# Tuning a helical minibinder against a bacterial monooxygenase

The target was a bacterial antibiotic biosynthesis monooxygenase: MIVRISEIEVYPEYLEEYLKFAVEVAEDSVQKESGVVSIYPMMLISDNHQIRILEIYENQEAYKNHIASKHFQKYKQGTLHMVKSLNLVDTYQLSEENFKRIFKKSKSIK

The starting design was a minibinder of 80 residues: QRQRQRQRQRQRQRRNQRILAKYKKEIERMIRRVKSSPGASYDSLQEEIIKLTDEVAKLHNFDDEDYEWFMTETFKIANQ

Here is the predicted structure of the unmutated complex.
């Protein structure tokens, strides 16, 4: 399992437009890719140009397929000029059992 | 720490541009081969781009940021 936080700084003039891309790719990824457990974009309260995305993939293959997807490439190519900086922060999950009990993919509820 | 991060980003960008240039003709040949094949689809292009990016990433010890960047540049070439 890959658990990651993307740290993204967005140029001020692109913030509103970037947020639309970020929400779209997050929804498309979770709905279209069974290997994407979470793509959850967030914004710092103290600095609204600082985006954090909680990314959770089942494995490396799921991550690679996600990067190659149409919806990711639409997001990435469409936002390249909006992003001042990107930093991928790798993490370790604290407990596999804890994760299984708190994270649920809502595939059956719509 | 931000100053060192910006210096590393610029160095990474220069290195990756040189690597992309090294593989550009191979990328273009692969794209032409896939697009001219019977049954060409996004899935067949995606499969070949993943394969090529994996090979390059292994040879040049890419981290995930390098991997994302190189794959994105390859898709950009494919869309031209």
């Amino acid at each position: 399992m890959i658990v990651r936080i993307s740290e993204i700084e967005v140029y001020p003039e692109y913030l509103e437009e970037y947020l639309k891309f970020a929400v779209e790719v997050a929804e498309d990824s979770v709905q279209k890719e069974s290997g994407v457990v979470s793509i959850y974009p967030m914004m710092l309260i103290s600095d609204n140009h600082q985006i954090r995305i909680l990314e959770i993939y089942e494995n490396q293959e799921a991550y690679k397929n996600h990067i190659a997807s149409k919806h990711f490439q639409k997001y990435k190519q469409g936002t390249l000029h909006m992003v001042k900086s990107l930093n991928l922060v790798d993490t370790y999950q604290l407990s596999e059992e804890n994760f299984k009990r708190i994270f649920k993919k809502s595939k059956s509820i719509k | 720490q931000r100053q060192r991060q910006r210096q590393r980003q610029r160095q990474r960008q220069r290195r990756n541009q040189r690597i992309l240039a090294k593989y550009k003709k191979e990328i273009e040949r692969m794209i032409r081969r896939v697009k001219s094949s019977p049954g060409a689809s996004y899935d067949s292009l995606q499969e070949e781009i993943i394969k090529l990016t994996d090979e390059v990433a292994k040879l040049h010890n890419f981290d995930d940021e390098d991997y994302e960047w190189f794959m994105t540049e390859t898709f950009k070439i494919a869309n031209q």

The binder's second and third helices lay against a mostly helical stretch of the target, from Y63 to L80. Target I67 and A68 offered a small nonpolar patch, bordered by lysines and glutamines, and nearby strands contributed R4, L88 and D90.

All structures and binding outcomes described here were computed, and none was measured. Each candidate carried one or more swaps in the binder and was compared with the baseline, the best design up to that point.

## Helix 3 and the charged rim

The first candidate swapped E to V at position 68, in helix 3. The glutamate had hydrogen-bonded to target Y63, touched target I67 and formed a salt bridge with target K76. Predicted binding was essentially unchanged, and the starting design stayed the baseline. Valine rested against target I67, F72 and K76, so nonpolar contact may have made up for the lost polar bonds.

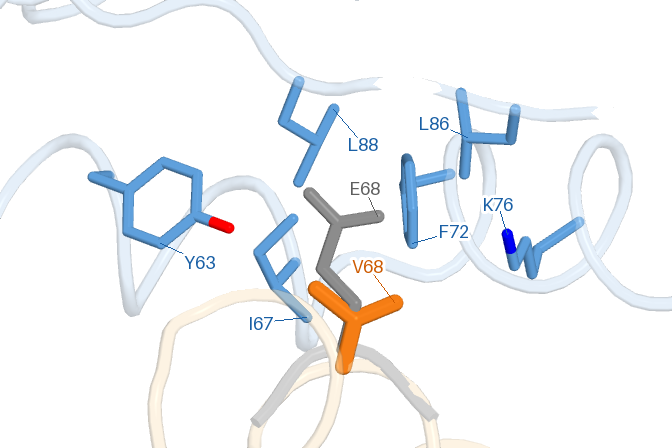
E to V at position 68, with the old side chain gray, the new one orange, and target residues including Y63, I67, F72 and K76 blue. In every panel, a dashed line is a polar contact in that particular model; the description keeps to bonds found in a majority of the models.

Next came D to F at position 64 and F to T at position 75. The aspartate had paired with target R4, touched target Y63 and sat near the like charge of target D90; the phenylalanine had covered target A68 and Q73. The predicted effect was strongly negative. Binder F64 touched target Y63 and D90, while binder T75 reached only target Q73. Losing both the aspartate's charge and a nonpolar contact probably hurt, even though binder E68 took over the pairing with target R4.

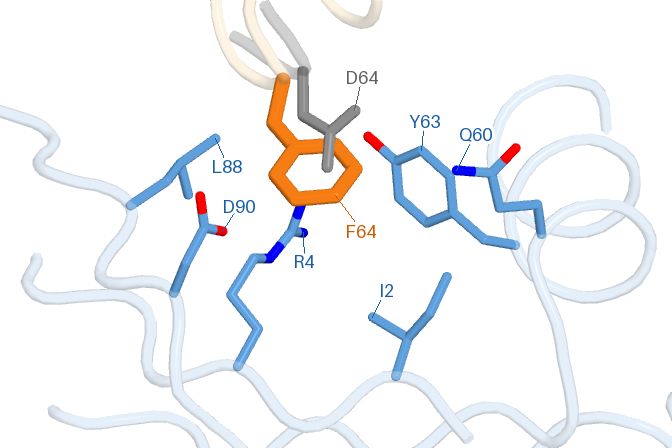
D to F at position 64, near target R4, Y63 and D90.

Another candidate combined Y to A at position 42, D to R at position 54, D to N at position 64 and Y to F at position 67. In helix 2, binder Y42 had hydrogen-bonded to the backbone of target A68 and K70, and binder D54 had paired with target K64. Binder D64 had paired with target R4, and binder Y67 had touched target K64.

This candidate was predicted to bind far more weakly. The alanine made no lasting contact, the arginine turned to target E61 and N65, the asparagine bonded to target Q60 and Y63, and the phenylalanine touched target K64 and I67. These new contacts apparently could not replace the tyrosine's backbone bonds and the original salt bridges.

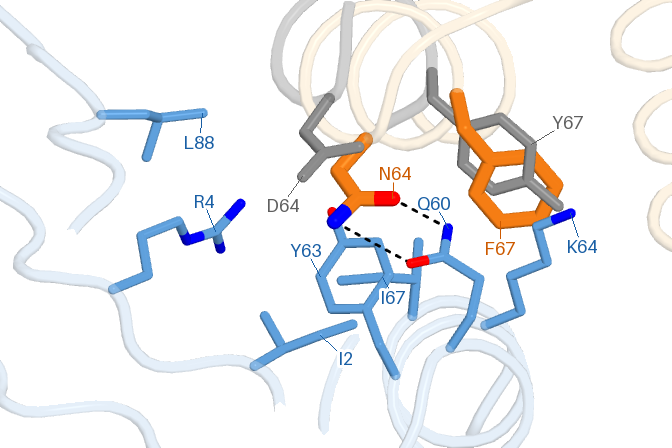
D to N at position 64 and Y to F at position 67, among target R4, Q60, Y63, K64 and I67.

## Helix 1 and the end of helix 3

The swap of K to L at position 24 changed a helix 1 residue with no consistent target contact. Its predicted effect was neutral, and it was not kept. Leucine also stayed clear of the target, which probably explains why the chemistry mattered little.

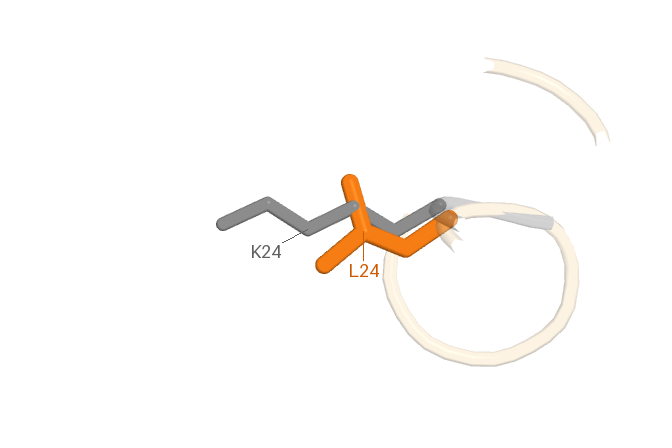
K to L at position 24, with no target residue near enough to draw.

In helix 3, T to H at position 72 replaced a threonine that had hydrogen-bonded to target Q73 and touched target K76. The predicted effect was negative. Histidine lay against target K76 and Q77 without that hydrogen bond, and binder E68 lost its salt bridge to target K76. The larger ring may have disrupted a polar network that threonine fitted well.

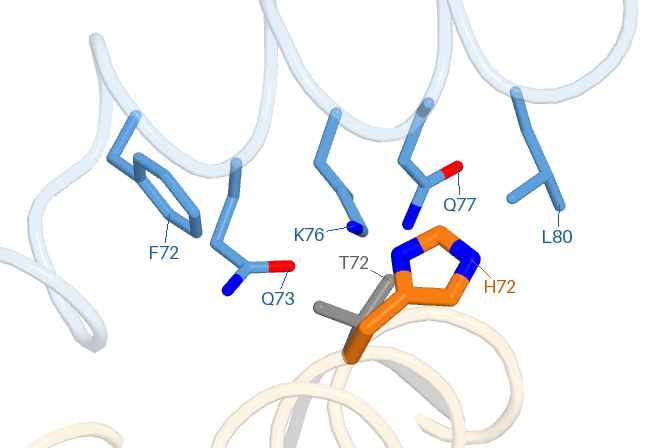
T to H at position 72, beside target Q73, K76 and Q77.

Farther along, N to E at position 79 replaced an asparagine that had only grazed target Q77. This candidate was predicted to bind more tightly and became the baseline. Glutamate hydrogen-bonded to target Q77, probably because its extra carbon brought an acceptor within reach of the glutamine's amide.

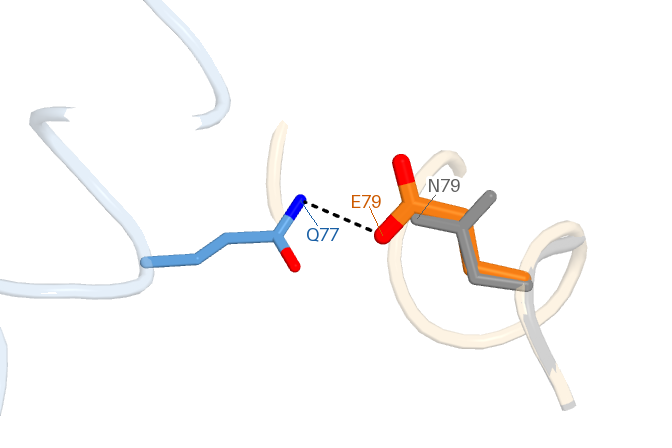
N to E at position 79, beside target Q77.

## The shared face of helices 2 and 3

The next candidate carried Q to Y at position 46 and E to K at position 79. The glutamine had touched target A68 and bonded to its backbone, and the glutamate had bonded to target Q77. Binding was predicted to be much weaker. Lysine kept the bond to target Q77, but the new tyrosine lay against target K70, and binder Y42 lost its bond to target A68. The ring may have disturbed its neighbour, or positive charge may have been unwelcome on this lysine-rich surface.

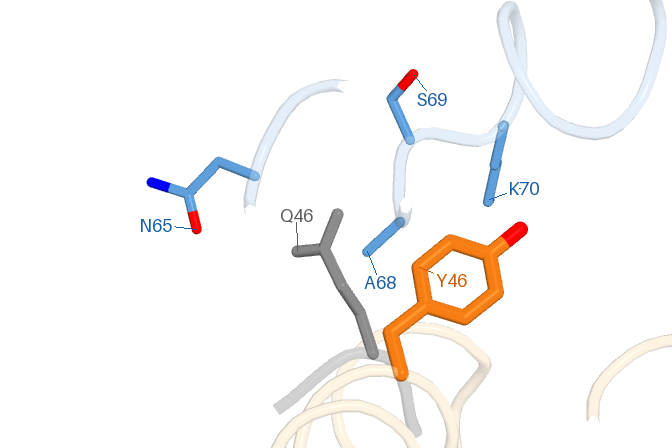
Q to Y at position 46, near target N65, A68, S69 and K70.

A broader change joined D to T at position 54, D to R at position 64, Y to I at position 67 and F to Y at position 75. The aspartates had paired with target K64 and R4, the tyrosine had touched target K64, and the phenylalanine had covered target A68 and Q73. The predicted effect was large and negative. The binder could not be placed reliably, so its new contacts were unknown. Removing both acidic partners was one plausible cause.

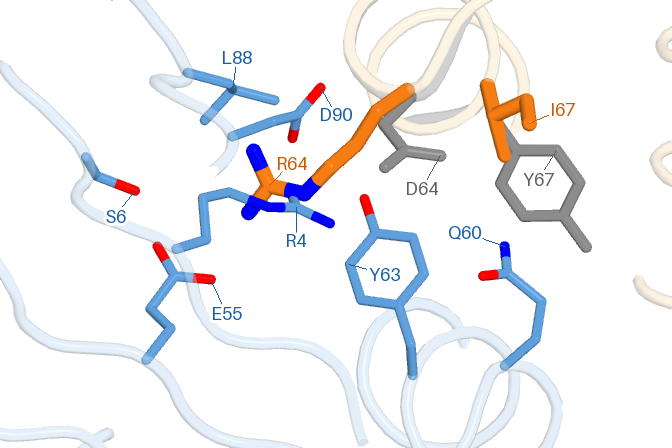
D to R at position 64 and Y to I at position 67, overlaid on the earlier design's pose near target R4, Y63 and D90.

Helix 3 then received E to V at position 68, T to N at position 72, F to W at position 75 and K to Y at position 76. Between them, the old residues had engaged target R4, Y63, I67, A68, Q73, K76 and Q77. This candidate was predicted to bind far more weakly, and no dependable arrangement of the complex emerged. Since the valine had been tolerated alone, the other swaps or their combination seemed likelier causes, perhaps through added bulk.

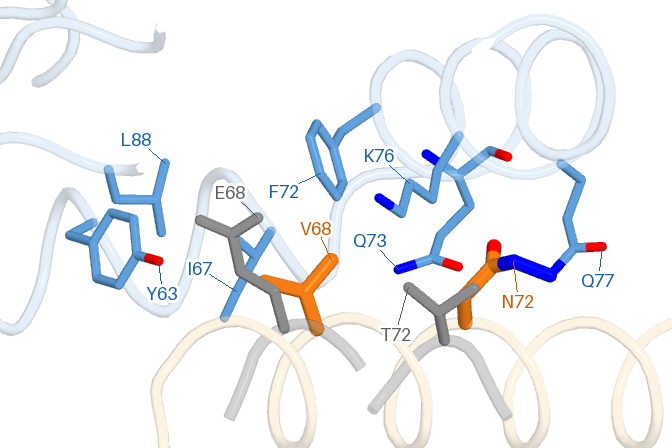
E to V at position 68 and T to N at position 72, with target Y63, I67, Q73 and K76.

The following candidate paired Y to F at position 42 with D to K at position 64. The tyrosine had bonded to the backbone of target A68 and K70, and the aspartate had paired with target R4. The predicted effect was negative. Phenylalanine still touched target K70 but, lacking a hydroxyl, made neither backbone bond. Lysine formed a salt bridge with target D90, while binder E79 lost its bond to target Q77. The new charge pair seemingly did not cover these losses.

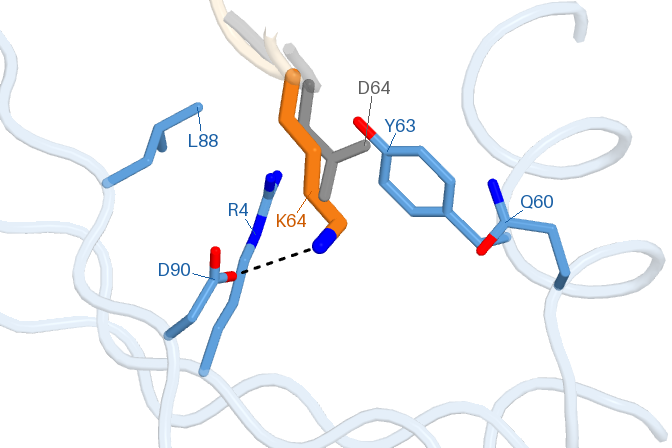
D to K at position 64, with target R4, Y63 and D90.

Then came Q to A at position 46, M to V at position 71, F to V at position 75 and K to M at position 76. The glutamine had bonded to the backbone of target A68. The methionine had touched target I67 and A68, the phenylalanine target A68 and Q73, and the lysine target Q77.

The predicted effect was positive, and all of these swaps entered the baseline. Binder A46 touched target A68 without the hydrogen bond, binder V71 and M76 kept their predecessors' partners, and binder V75 retained target Q73. Binder I50 also gained contact with target K64. Smaller side chains may have let the helices settle more snugly, although no single swap could be credited.

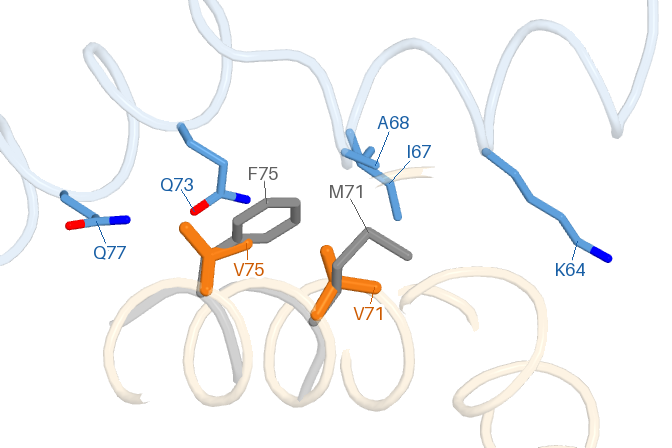
M to V at position 71 and F to V at position 75, facing target I67, A68 and Q73.

## The scaffold and the edges of the site

In helix 1, R to A at position 32 removed an arginine with no regular target partner. Predicted binding stayed about the same, and the baseline stood. Alanine likewise made no lasting contact. Binder E68 lost its hydrogen bond to target Y63, apparently at little cost.

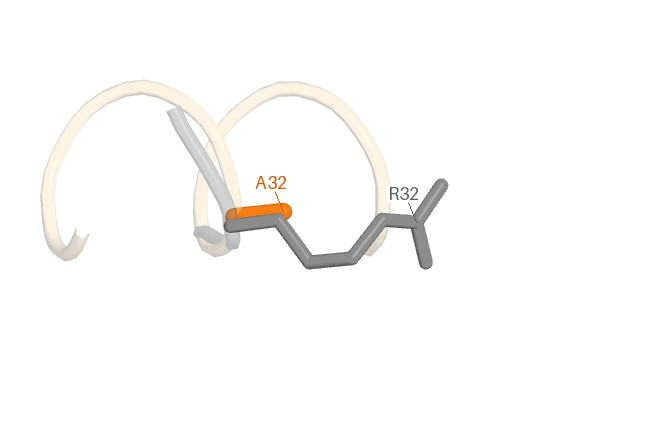
R to A at position 32, with no target residue close enough to show.

In helix 2, H to E at position 60 altered another residue with no regular target partner. The predicted effect was strongly negative, and the binder's placement became uncertain. The contacts did not explain this result. The new charge might have unsettled the binder's own fold near the turn into helix 3.

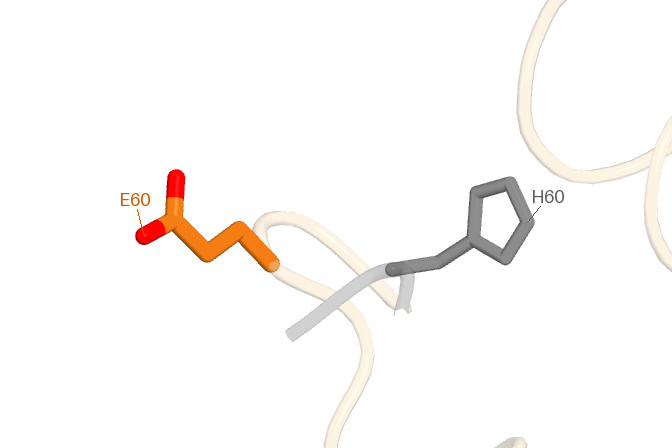
H to E at position 60, overlaid on the earlier design's pose, with no target residue near enough to draw.

The next pair was Y to T at position 42 and Y to E at position 67. The first tyrosine had bonded to the backbone of target A68 and lain along target S69 and K70; the second had covered target K64 and I67. The candidate was predicted to bind much more weakly. Threonine kept only target K70, glutamate merely brushed the old partners, and binder A46 lost target A68. Neither replacement seemed able to supply a tyrosine's reach and surface.

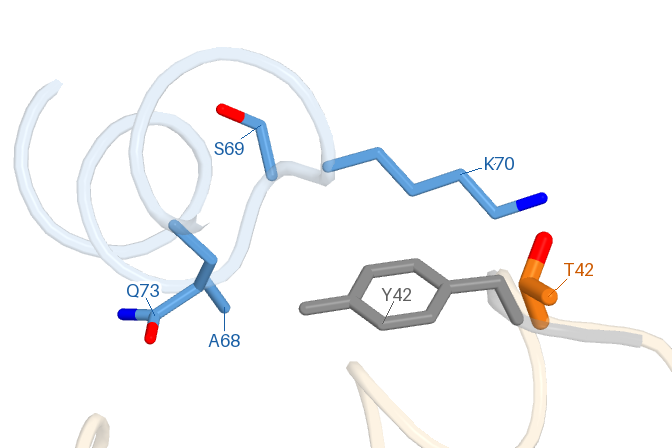
Y to T at position 42, near target A68, S69 and K70.

At the binder's tip, Q to N at position 1 shortened a residue that had made no stable target contact. The predicted effect was negligible, and the swap was dropped. Asparagine found no partner either, consistent with a mild change outside the interface.

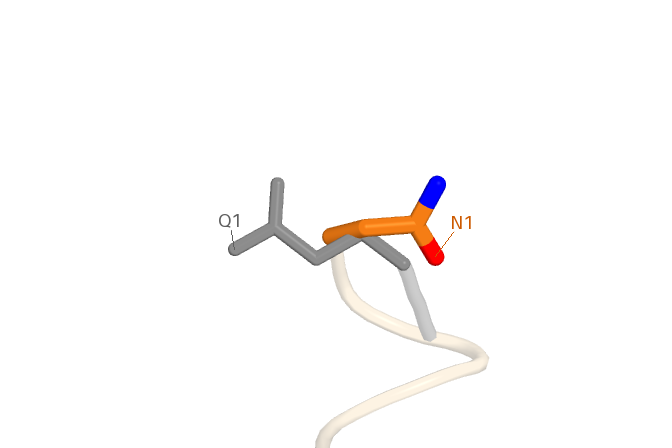
Q to N at position 1, with no target residue within drawing range.

Another candidate joined Y to V at position 42 with D to M at position 64. The tyrosine had engaged target A68, S69 and K70, and the aspartate target R4 and Y63. Predicted binding fell sharply. Valine had no consistent contact, methionine kept only target Y63, and binder A46 lost target A68. Binder E68 paired with target R4, but that was probably too little to offset losses at both edges of the site.

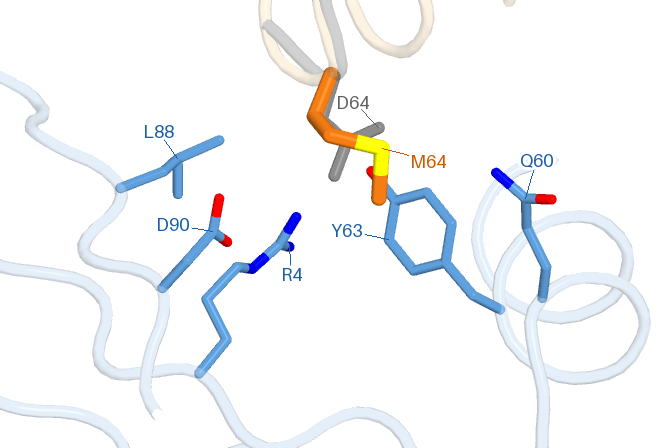
D to M at position 64, near target R4, Y63 and D90.

The swaps S to A at position 44 and W to M at position 69 changed residues that had lacked lasting target contacts. This candidate was predicted to bind more tightly and became the baseline. Alanine stayed off the target, while methionine reached target L80. Binder E65 also met target L86, and binder E68 paired with target R4. The flexible methionine may have suited the nonpolar leucine, and alanine may have steadied helix 2, but their effects were not separated.

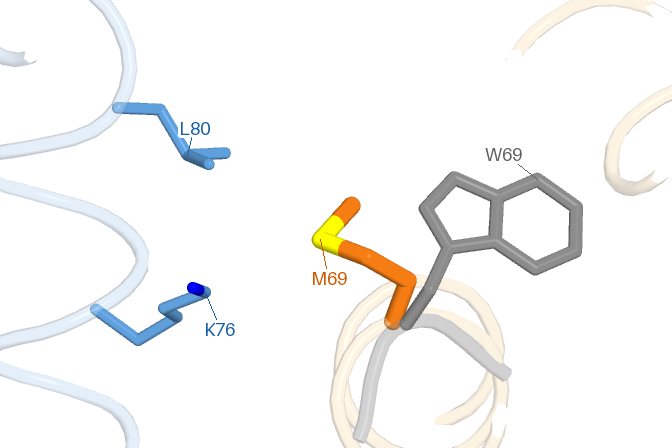
W to M at position 69, beside target K76 and L80.

## The interface as a whole

That last candidate was the best overall and was predicted to bind far more tightly than the start. It carried binder A44, A46, M69, V71, V75, M76 and E79: QRQRQRQRQRQRQRRNQRILAKYKKEIERMIRRVKSSPGASYDALAEEIIKLTDEVAKLHNFDDEDYEMFVTETVMIAEQ

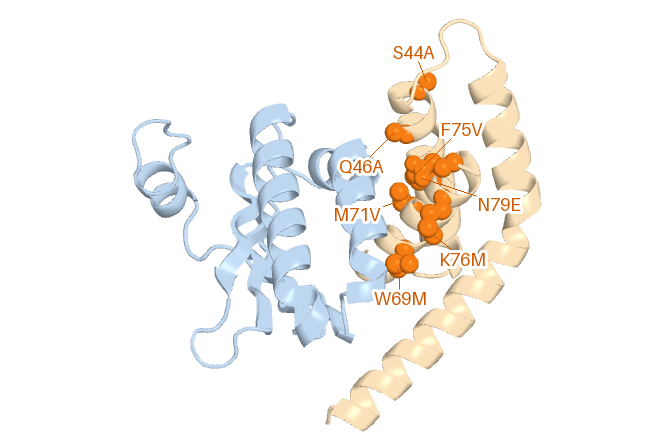
The final complex, with the target pale blue, the binder pale orange and the side chains that differ from the start as orange spheres.

The predictions favored a compact nonpolar centre, with binder A46, I50 and V71 over the patch at target I67 and A68, and binder Y67 and V75 alongside. They also favored methionines at binder positions 69 and 76, facing target L80 and Q77, although all the retained nonpolar swaps arrived in groups.

Around that centre, they favored hydrogen-bonding side chains of suitable length: binder Y42 for the backbone of target A68, binder T72 for target Q73 and binder E79 for target Q77. Acidic binder D54 and D64 complemented target K64 and R4, while position 68 tolerated glutamate or valine. Single swaps supported the choices at positions 72 and 79, whereas positions 42, 54, 64 and 67 were only changed alongside others.

The predictions argued against removing the interface tyrosines or aspartates, adding bulky rings at binder positions 46 or 72, and placing glutamate at position 60, even though that position lay outside the contact surface.